User: The target is VacJ from Flavobacterium: MNRSAITITPKQPFIDWANTLTPEFPMEINVLGESHTYLTNPDFDNADKHIKKYYKEIFEEELFGIWTDQNDWPEKLDYKTFCNWFHFEISDWVQDLSNKPLFDNF

The starting antibody Fv is: VH: QVQLVQSGAEVKKPGASVKVSCKASGYTLTNYADHWVRQAPGQGLEWMGRIDVDGKVIKYAPRLQDRVTMTRDTSTSTVYMELSSLRSEDTAVYYCARMASSGNDYWGQGTTVTVSS VL: DVVMTQSPLSLPVTLGQPASISCKSSQSVLSRYGQQFLNWFQQRPGQSPRRLIYRISKRDSGVPDRFSGSGSGTDFTLKISRVEAEDVGVYYCMQFLMGLYTFGQGTRLEIK

Modelled complex:
Amino acid sequence: MNRSAITITPKQPFIDWANTLTPEFPMEINVLGESHTYLTNPDFDNADKHIKKYYKEIFEEELFGIWTDQNDWPEKLDYKTFCNWFHFEISDWVQDLSNKPLFDNF
Amino acid sequence: QVQLVQSGAEVKKPGASVKVSCKASGYTLTNYADHWVRQAPGQGLEWMGRIDVDGKVIKYAPRLQDRVTMTRDTSTSTVYMELSSLRSEDTAVYYCARMASSGNDYWGQGTTVTVSS
Amino acid sequence: DVVMTQSPLSLPVTLGQPASISCKSSQSVLSRYGQQFLNWFQQRPGQSPRRLIYRISKRDSGVPDRFSGSGSGTDFTLKISRVEAEDVGVYYCMQFLMGLYTFGQGTRLEIK
Repeated sequence: MNRSAITITPKQPFIDWANTLTPEFPMEINVLGESHTYLTNPDFDNADKHIKKYYKEIFEEELFGIWTDQNDWPEKLDYKTFCNWFHFEISDWVQDLSNKPLFDNF
Repeated sequence: QVQLVQSGAEVKKPGASVKVSCKASGYTLTNYADHWVRQAPGQGLEWMGRIDVDGKVIKYAPRLQDRVTMTRDTSTSTVYMELSSLRSEDTAVYYCARMASSGNDYWGQGTTVTVSS
Repeated sequence: DVVMTQSPLSLPVTLGQPASISCKSSQSVLSRYGQQFLNWFQQRPGQSPRRLIYRISKRDSGVPDRFSGSGSGTDFTLKISRVEAEDVGVYYCMQFLMGLYTFGQGTRLEIK
């Protein structure tokens, strides 16, 4: 597969933001053990350059999944804030074990 | 314990506006959202919108967003819902509800709004 | 737009017998990180609604243990193990997803 993958796991600040925003539907502590995986172009350089290329789109996607009104998002969506809010791992060996096409079902 | 007391029944003509108040008393949570939910005669519940504890994060139901306004007066512990350009199908009981992460929810007694020519 | 479809819309039940109410979402309610925000509300005749169940299966304070919720994805169920006279009313599911809150159309529970 001609892709790399970035897997992120939320840290407490992301959970705190979500729970302040929608207190009637709080995230539970077990969210710290859950992850999301994003497929990217292949990583041909180093991990630091790779995450810096994609982190903002990932951050925005994670916020959008909680609350779609960007006026209510954090003021700063910079790399420092991203690293405070998420752990990330990069994998450059990705295999698709499905024999079916990928579908966009967002 | 929290009590939510709503303003009294209203009779309005089509094209008018209505503003319903919801006043909280008793002990309140520090982090919550107040929701407005309406129920037409013989019908189910319809979510109208919600406003956060500070009055800064507000979300409206898409069907109503052009006609509904929610505000909060923290000095009087009162939330308001205003619905403009009233139609006969806006005839309903309007509820405010305070919801938080844990504990029970709290609902006002309902405010009947009748829109008739 | 998310649509929450309840069945049955009318549920006559004999006292002491179980009841089961279905709620189906037009979109998966699996939120990011496995969080599913699906609540159940009860409205007794002439009263304001109240929440019974939050996060699919967690009972609010003071809700009898004969009420239970289950489900995932698009399919959710509220069960009453033994219906009592005080359970008469209309039951609603409600979903929260991406800043939107949606009620099902309701299920009227009555004693035969």

How does it sit on the target?

Model: All structures and binding effects here come from computation rather than experiment. HC and LC mark heavy- and light-chain residues, numbered sequentially along each chain; unprefixed residues are the target's.

Both chains meet at one target loop, where HC H35 and HC R50 bond to E24 and LC side chains surround F25. Further along, LC R55 and LC K58 form salt bridges with E28. LC R32 pairs with helical E61, while LC Y33 nestles among P10, F14 and V31 and hydrogen-bonds to E62. HC V57 and HC K59 rest against W67.

User: What does LC Y33K/Y101Q do?

Model: It is predicted to weaken binding. Two aromatic rings go, one bonded to E62 and the other to E24. No reliable pose emerges, so the new contacts are unknown.

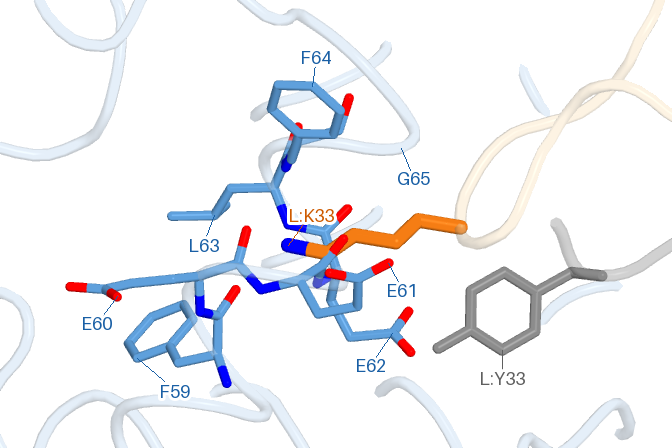
LC Y33K, overlaid on the earlier pose near E61 and E62, with the old side chain gray, the new orange and target residues blue. Dashes in these pictures mark polar contacts in a single prediction; the text follows the consensus of the predictions, so the two can differ.

User: And HC V57H with LC Y33F?

Model: The pair underperforms in silico. Phenylalanine lacks the hydroxyl that reached E62, and histidine brings polar bulk to a position beside L21 and W67. Either could matter, but the pose is uncertain.

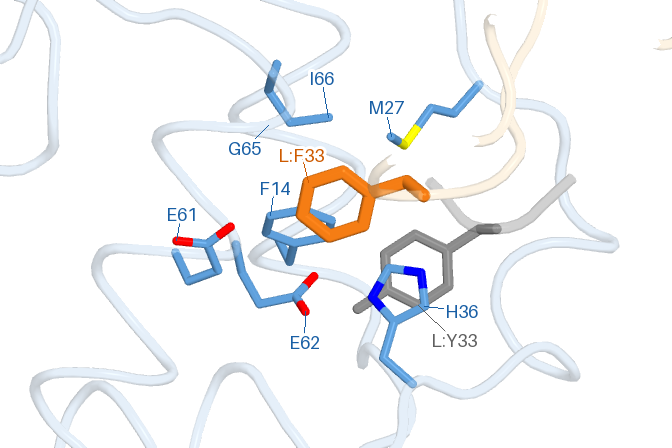
LC Y33F, overlaid on the earlier pose near F14, H36 and E62.

User: What about HC K59L alone?

Model: Predicted affinity decreases. Lysine lies along W67 and hydrogen-bonds to T68. Branched, nonpolar leucine may fit less well, though the variant cannot be placed with confidence.

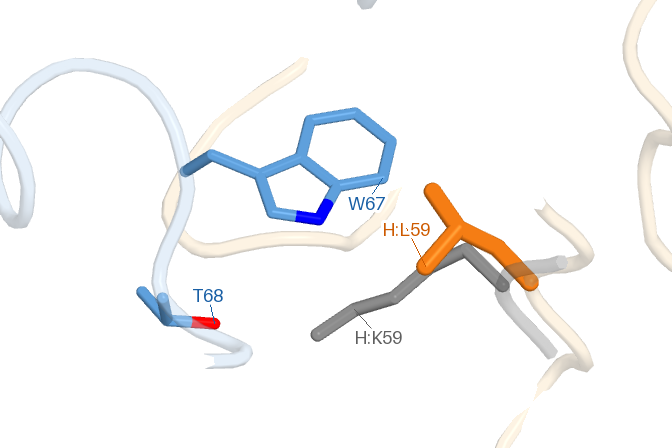
HC K59L beside W67 and T68.

User: How does HC D52T fare?

Model: It is predicted to strengthen binding and becomes the incumbent. Aspartate has no consistent partner, whereas threonine meets P23, and HC A33 now touches E24. Removing a negative charge near that glutamate may also help offset losses, including the backbone bond from HC S101 to P23.

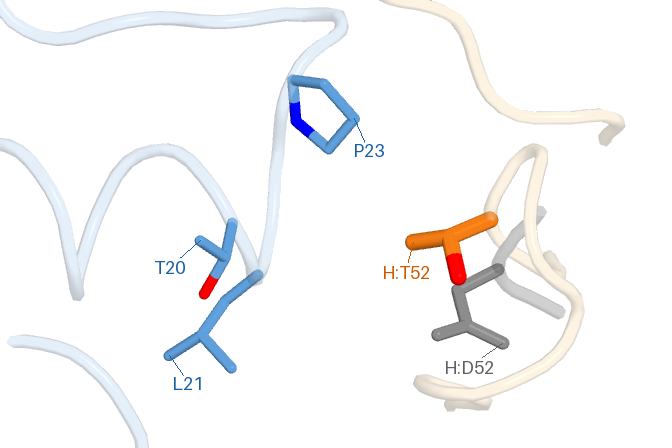
HC D52T near T20, L21 and P23.

User: What happens with HC Y32V and LC Y33L?

Model: They underperform the incumbent in silico. HC position 32 stays peripheral. The LC leucine keeps F14 and finds I15, M27 and I66, but gives up P10, V31, H36 and the E62 bond, suggesting that hydrophobic contact alone is insufficient there.

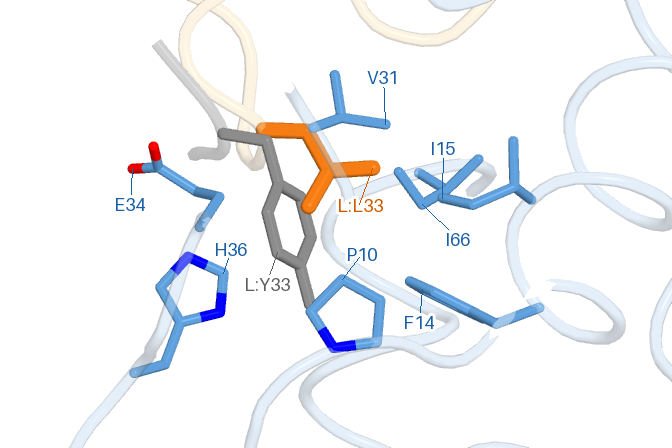
LC Y33L among P10, F14, I15 and I66.

User: And HC V57S/A100N?

Model: Predicted affinity decreases. Valine spans L21 and W67, while serine reaches only L21, and the asparagine merely grazes P23 and E24. Lost nonpolar packing is a plausible cause, though this trial does not isolate it.

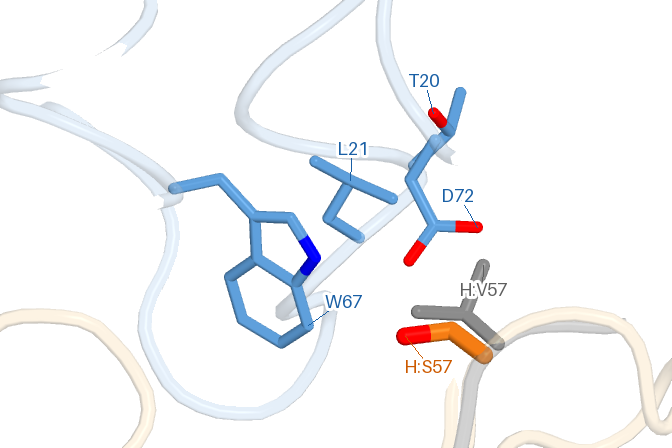
HC V57S near L21 and W67.

User: What about HC A33L with LC R32H?

Model: This is predicted to weaken binding greatly, and no dependable pose results. Leucine may crowd E24 where alanine fits, and the shorter, mostly neutral histidine is unlikely to preserve arginine's salt bridge to E61.

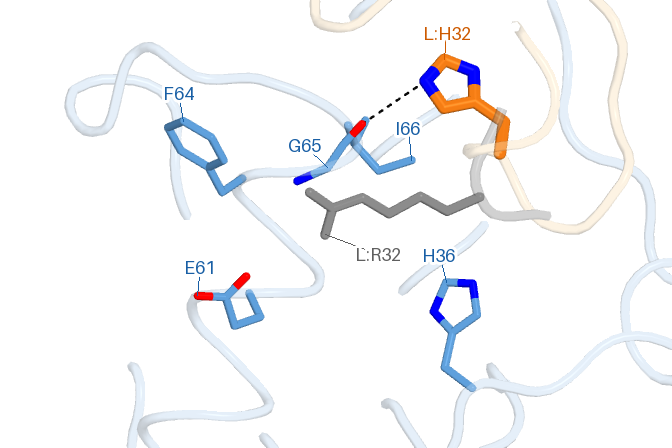
LC R32H near H36, E61 and G65.

User: How does LC F37Y/R55L compare?

Model: Predicted affinity is essentially unchanged, so the incumbent stays. Tyrosine keeps phenylalanine's contact with F25. Leucine forfeits arginine's bonds to E28 and the P26 backbone, suggesting that they are dispensable or compensated here.

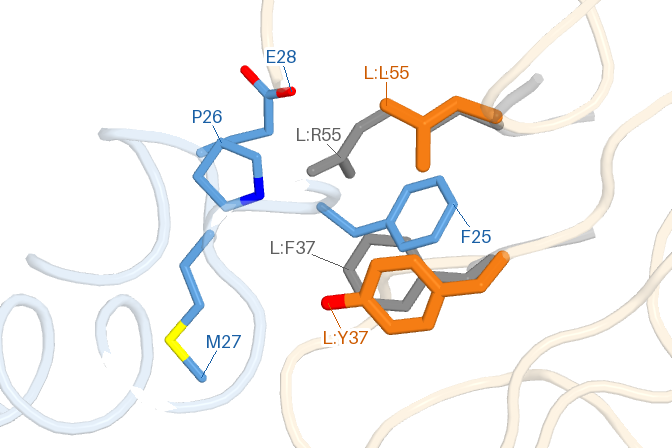
LC F37Y/R55L beside F25, P26 and E28.

User: And HC A33R with LC R32L?

Model: The pair underperforms badly in silico, with no trustworthy pose. Leucine cannot form the E61 salt bridge, and arginine may be too large for alanine's place against E24, despite its complementary charge.

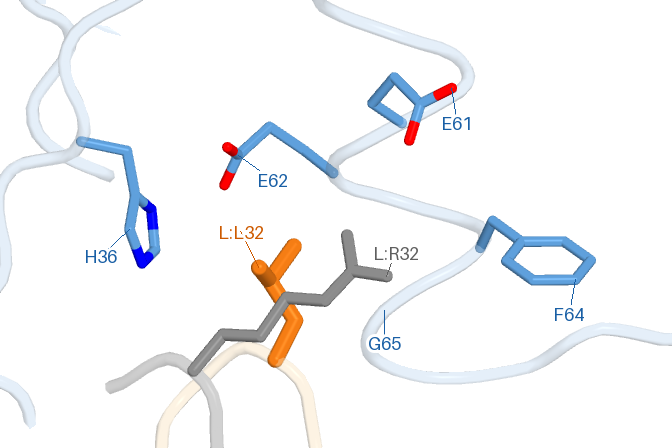
LC R32L near H36, E61 and G65.

User: What does LC F37L/F96T do?

Model: It performs about level in silico and is not kept. Leucine slips off F25, while threonine retains F25 but loses T22. LC N39 regains contact with F25, perhaps cushioning the removal of both rings.

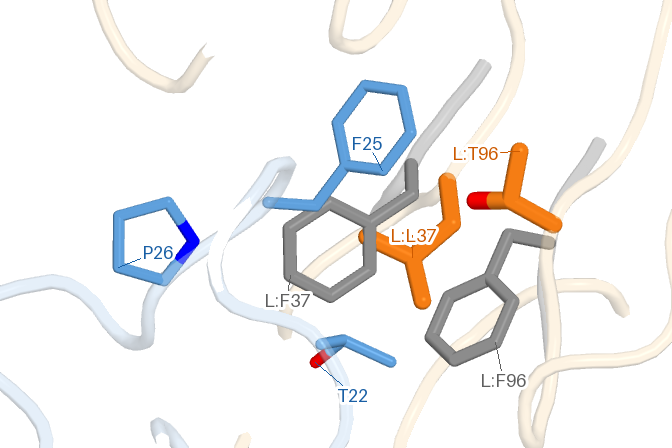
LC F37L/F96T around T22, F25 and P26.

User: And HC A100D with LC F37L?

Model: Predicted affinity increases, and both substitutions carry forward. Here leucine holds on to F25, while aspartate, like alanine, only brushes E24. LC Y33 gains hydrogen bonds to E34 and H36, and HC H35 loses its bond to E24. Contacts at the substituted positions do not explain the gain.

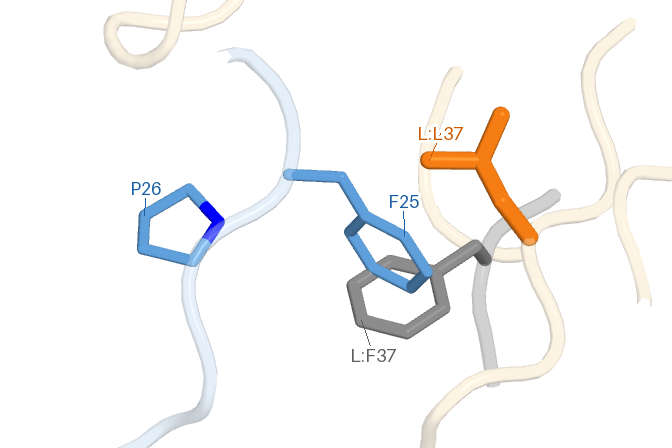
LC F37L beside F25 and P26.

User: What about LC S31G/Y101A?

Model: It outperforms in silico and becomes the incumbent. LC position 31 has no stable contact either way, and alanine drops tyrosine's bond to E24. However, HC H35 recovers its E24 bond, HC M99 settles against that glutamate, and LC R32 regains a backbone bond to H36. Smaller residues may let their neighbours seat better.

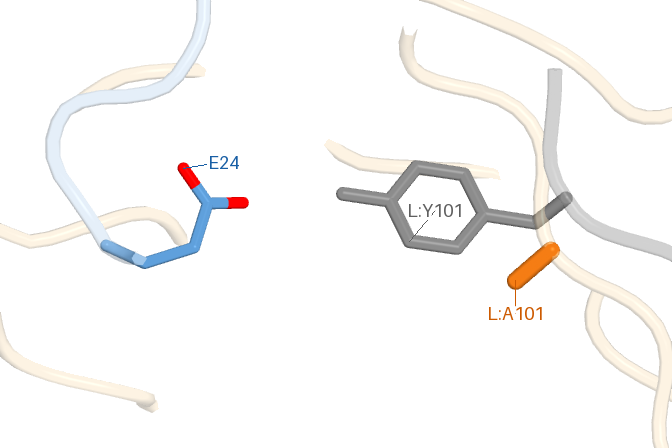
LC Y101A near E24.

User: How does HC K59Y fare?

Model: Predicted affinity decreases sharply. Tyrosine keeps lysine's W67 contact and adds hydrogen bonds to W67, D69 and D72, but HC T52 loses P23, HC V57 loses W67 and HC S101 loses P26. The ring seems to make its bonds at the expense of the wider fit.

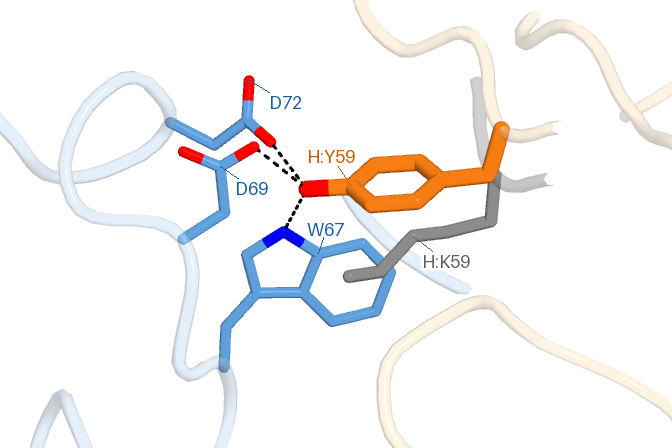
HC K59Y with W67, D69 and D72.

User: And LC R32N/Y33Q?

Model: It is predicted to weaken binding substantially. The amides preserve the hydrogen bonds, but the E61 salt bridge disappears, along with packing against P10, V31, E34 and G65. Charge, aromatic surface or both appear to matter here.

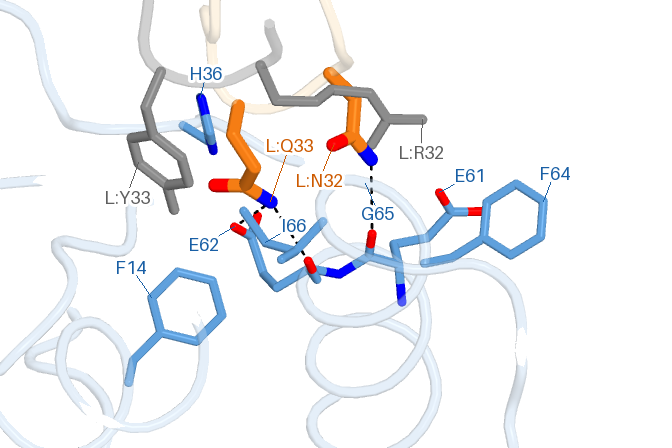
LC R32N/Y33Q among F14, H36, E61 and E62.

User: What about HC K59N with LC R55N?

Model: The pair underperforms in silico. The HC asparagine still meets W67, while the LC one loses the P26 backbone bond and scarcely reaches F25 or E28. Each shortens a side chain and removes positive charge near acidic residues, so either could be responsible.

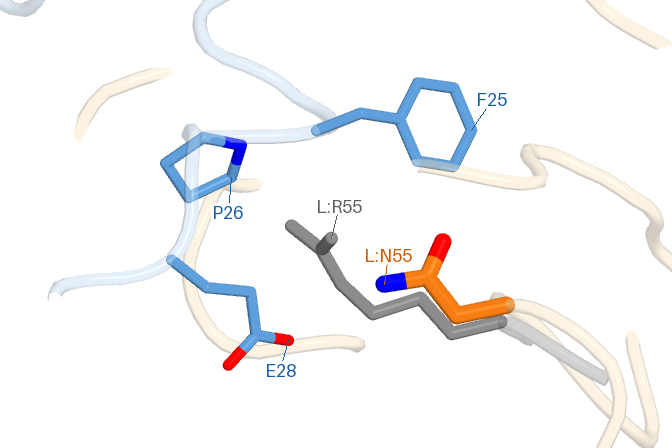
LC R55N near F25, P26 and E28.

User: What does LC G99Y do?

Model: Predicted affinity decreases. Glycine only skims W67, whereas tyrosine lies against W67 and T68. The added contacts do not account for the result; the antibody loop may need glycine's backbone freedom.

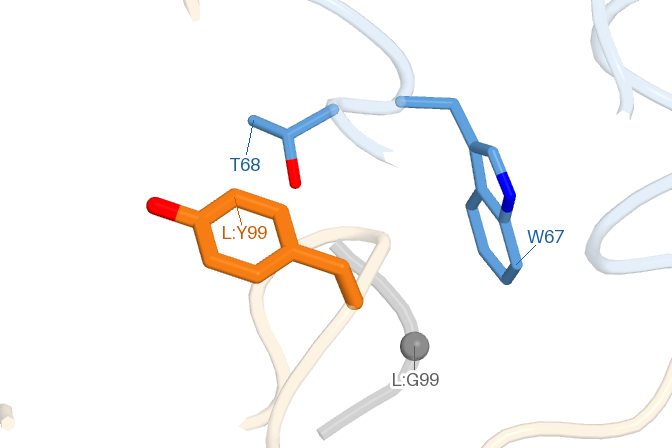
LC G99Y beside W67 and T68.

User: And HC V57L?

Model: It underperforms by a wide margin in silico. Leucine keeps L21 and W67 and adds D72, but HC A33 parts from E24 and LC Y33 from I66. One extra carbon may be enough to shift the antibody's seating.

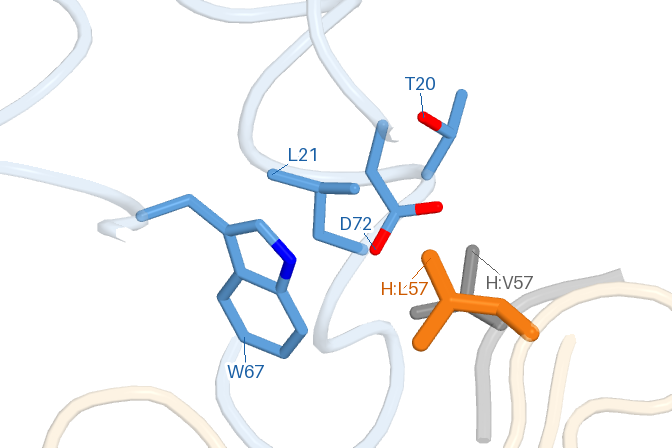
HC V57L among L21, W67 and D72.

User: How does HC S101I compare?

Model: It is predicted to weaken binding. Isoleucine extends serine's reach from P26 to N19 and P23, while HC T52 loses P23 and LC L37 loses F25. The larger side chain may displace more useful contacts.

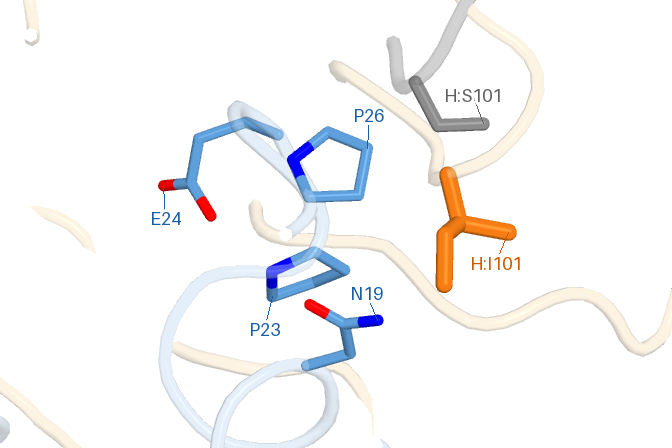
HC S101I near N19, P23 and P26.

User: Which design ranks best overall?

Model: The one carrying HC D52T/A100D and LC S31G/F37L/Y101A. It far outperforms the start in silico, with a confidently modelled interface: VH: QVQLVQSGAEVKKPGASVKVSCKASGYTLTNYADHWVRQAPGQGLEWMGRITVDGKVIKYAPRLQDRVTMTRDTSTSTVYMELSSLRSEDTAVYYCARMDSSGNDYWGQGTTVTVSS VL: DVVMTQSPLSLPVTLGQPASISCKSSQSVLGRYGQQLLNWFQQRPGQSPRRLIYRISKRDSGVPDRFSGSGSGTDFTLKISRVEAEDVGVYYCMQFLMGLATFGQGTRLEIK

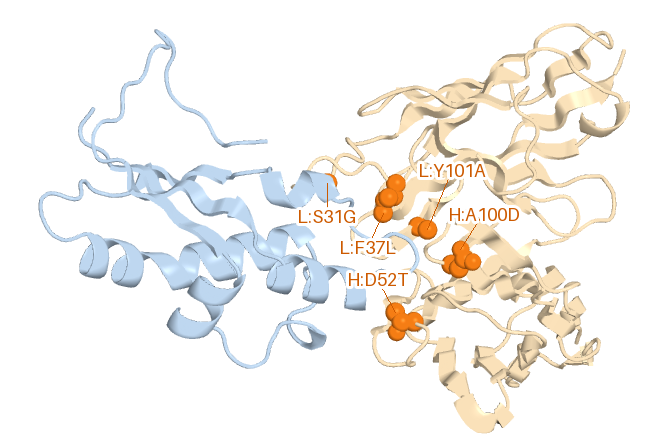
The final complex, with the target pale blue, the binder pale orange and side chains that differ from the start as orange spheres.

User: What does this target want from a binder?

Model: The predictions favor positive side chains facing its glutamates: HC R50 at E24, supported by a hydrogen bond from HC H35, LC R32 at E61 and LC K58 at E28. They also favor tyrosine at LC 33, combining broad packing with a bond to E62, although LC 32 and LC 33 change only in paired trials, and the other roles rest on modelled contacts alone.

Around P23, E24 and F25, modest side chains do well: threonine at HC 52, alanine at HC 33, serine at HC 101 and, alongside their partner substitutions, leucine at LC 37 and alanine at LC 101. At W67, the preference is for compact valine at HC 57 and flexible lysine at HC 59.

The predictions argue against stripping charge and ring from LC R32 and LC Y33, and against adding bulk at HC 57, HC 59, HC 101 or LC 99, even when it creates new contacts.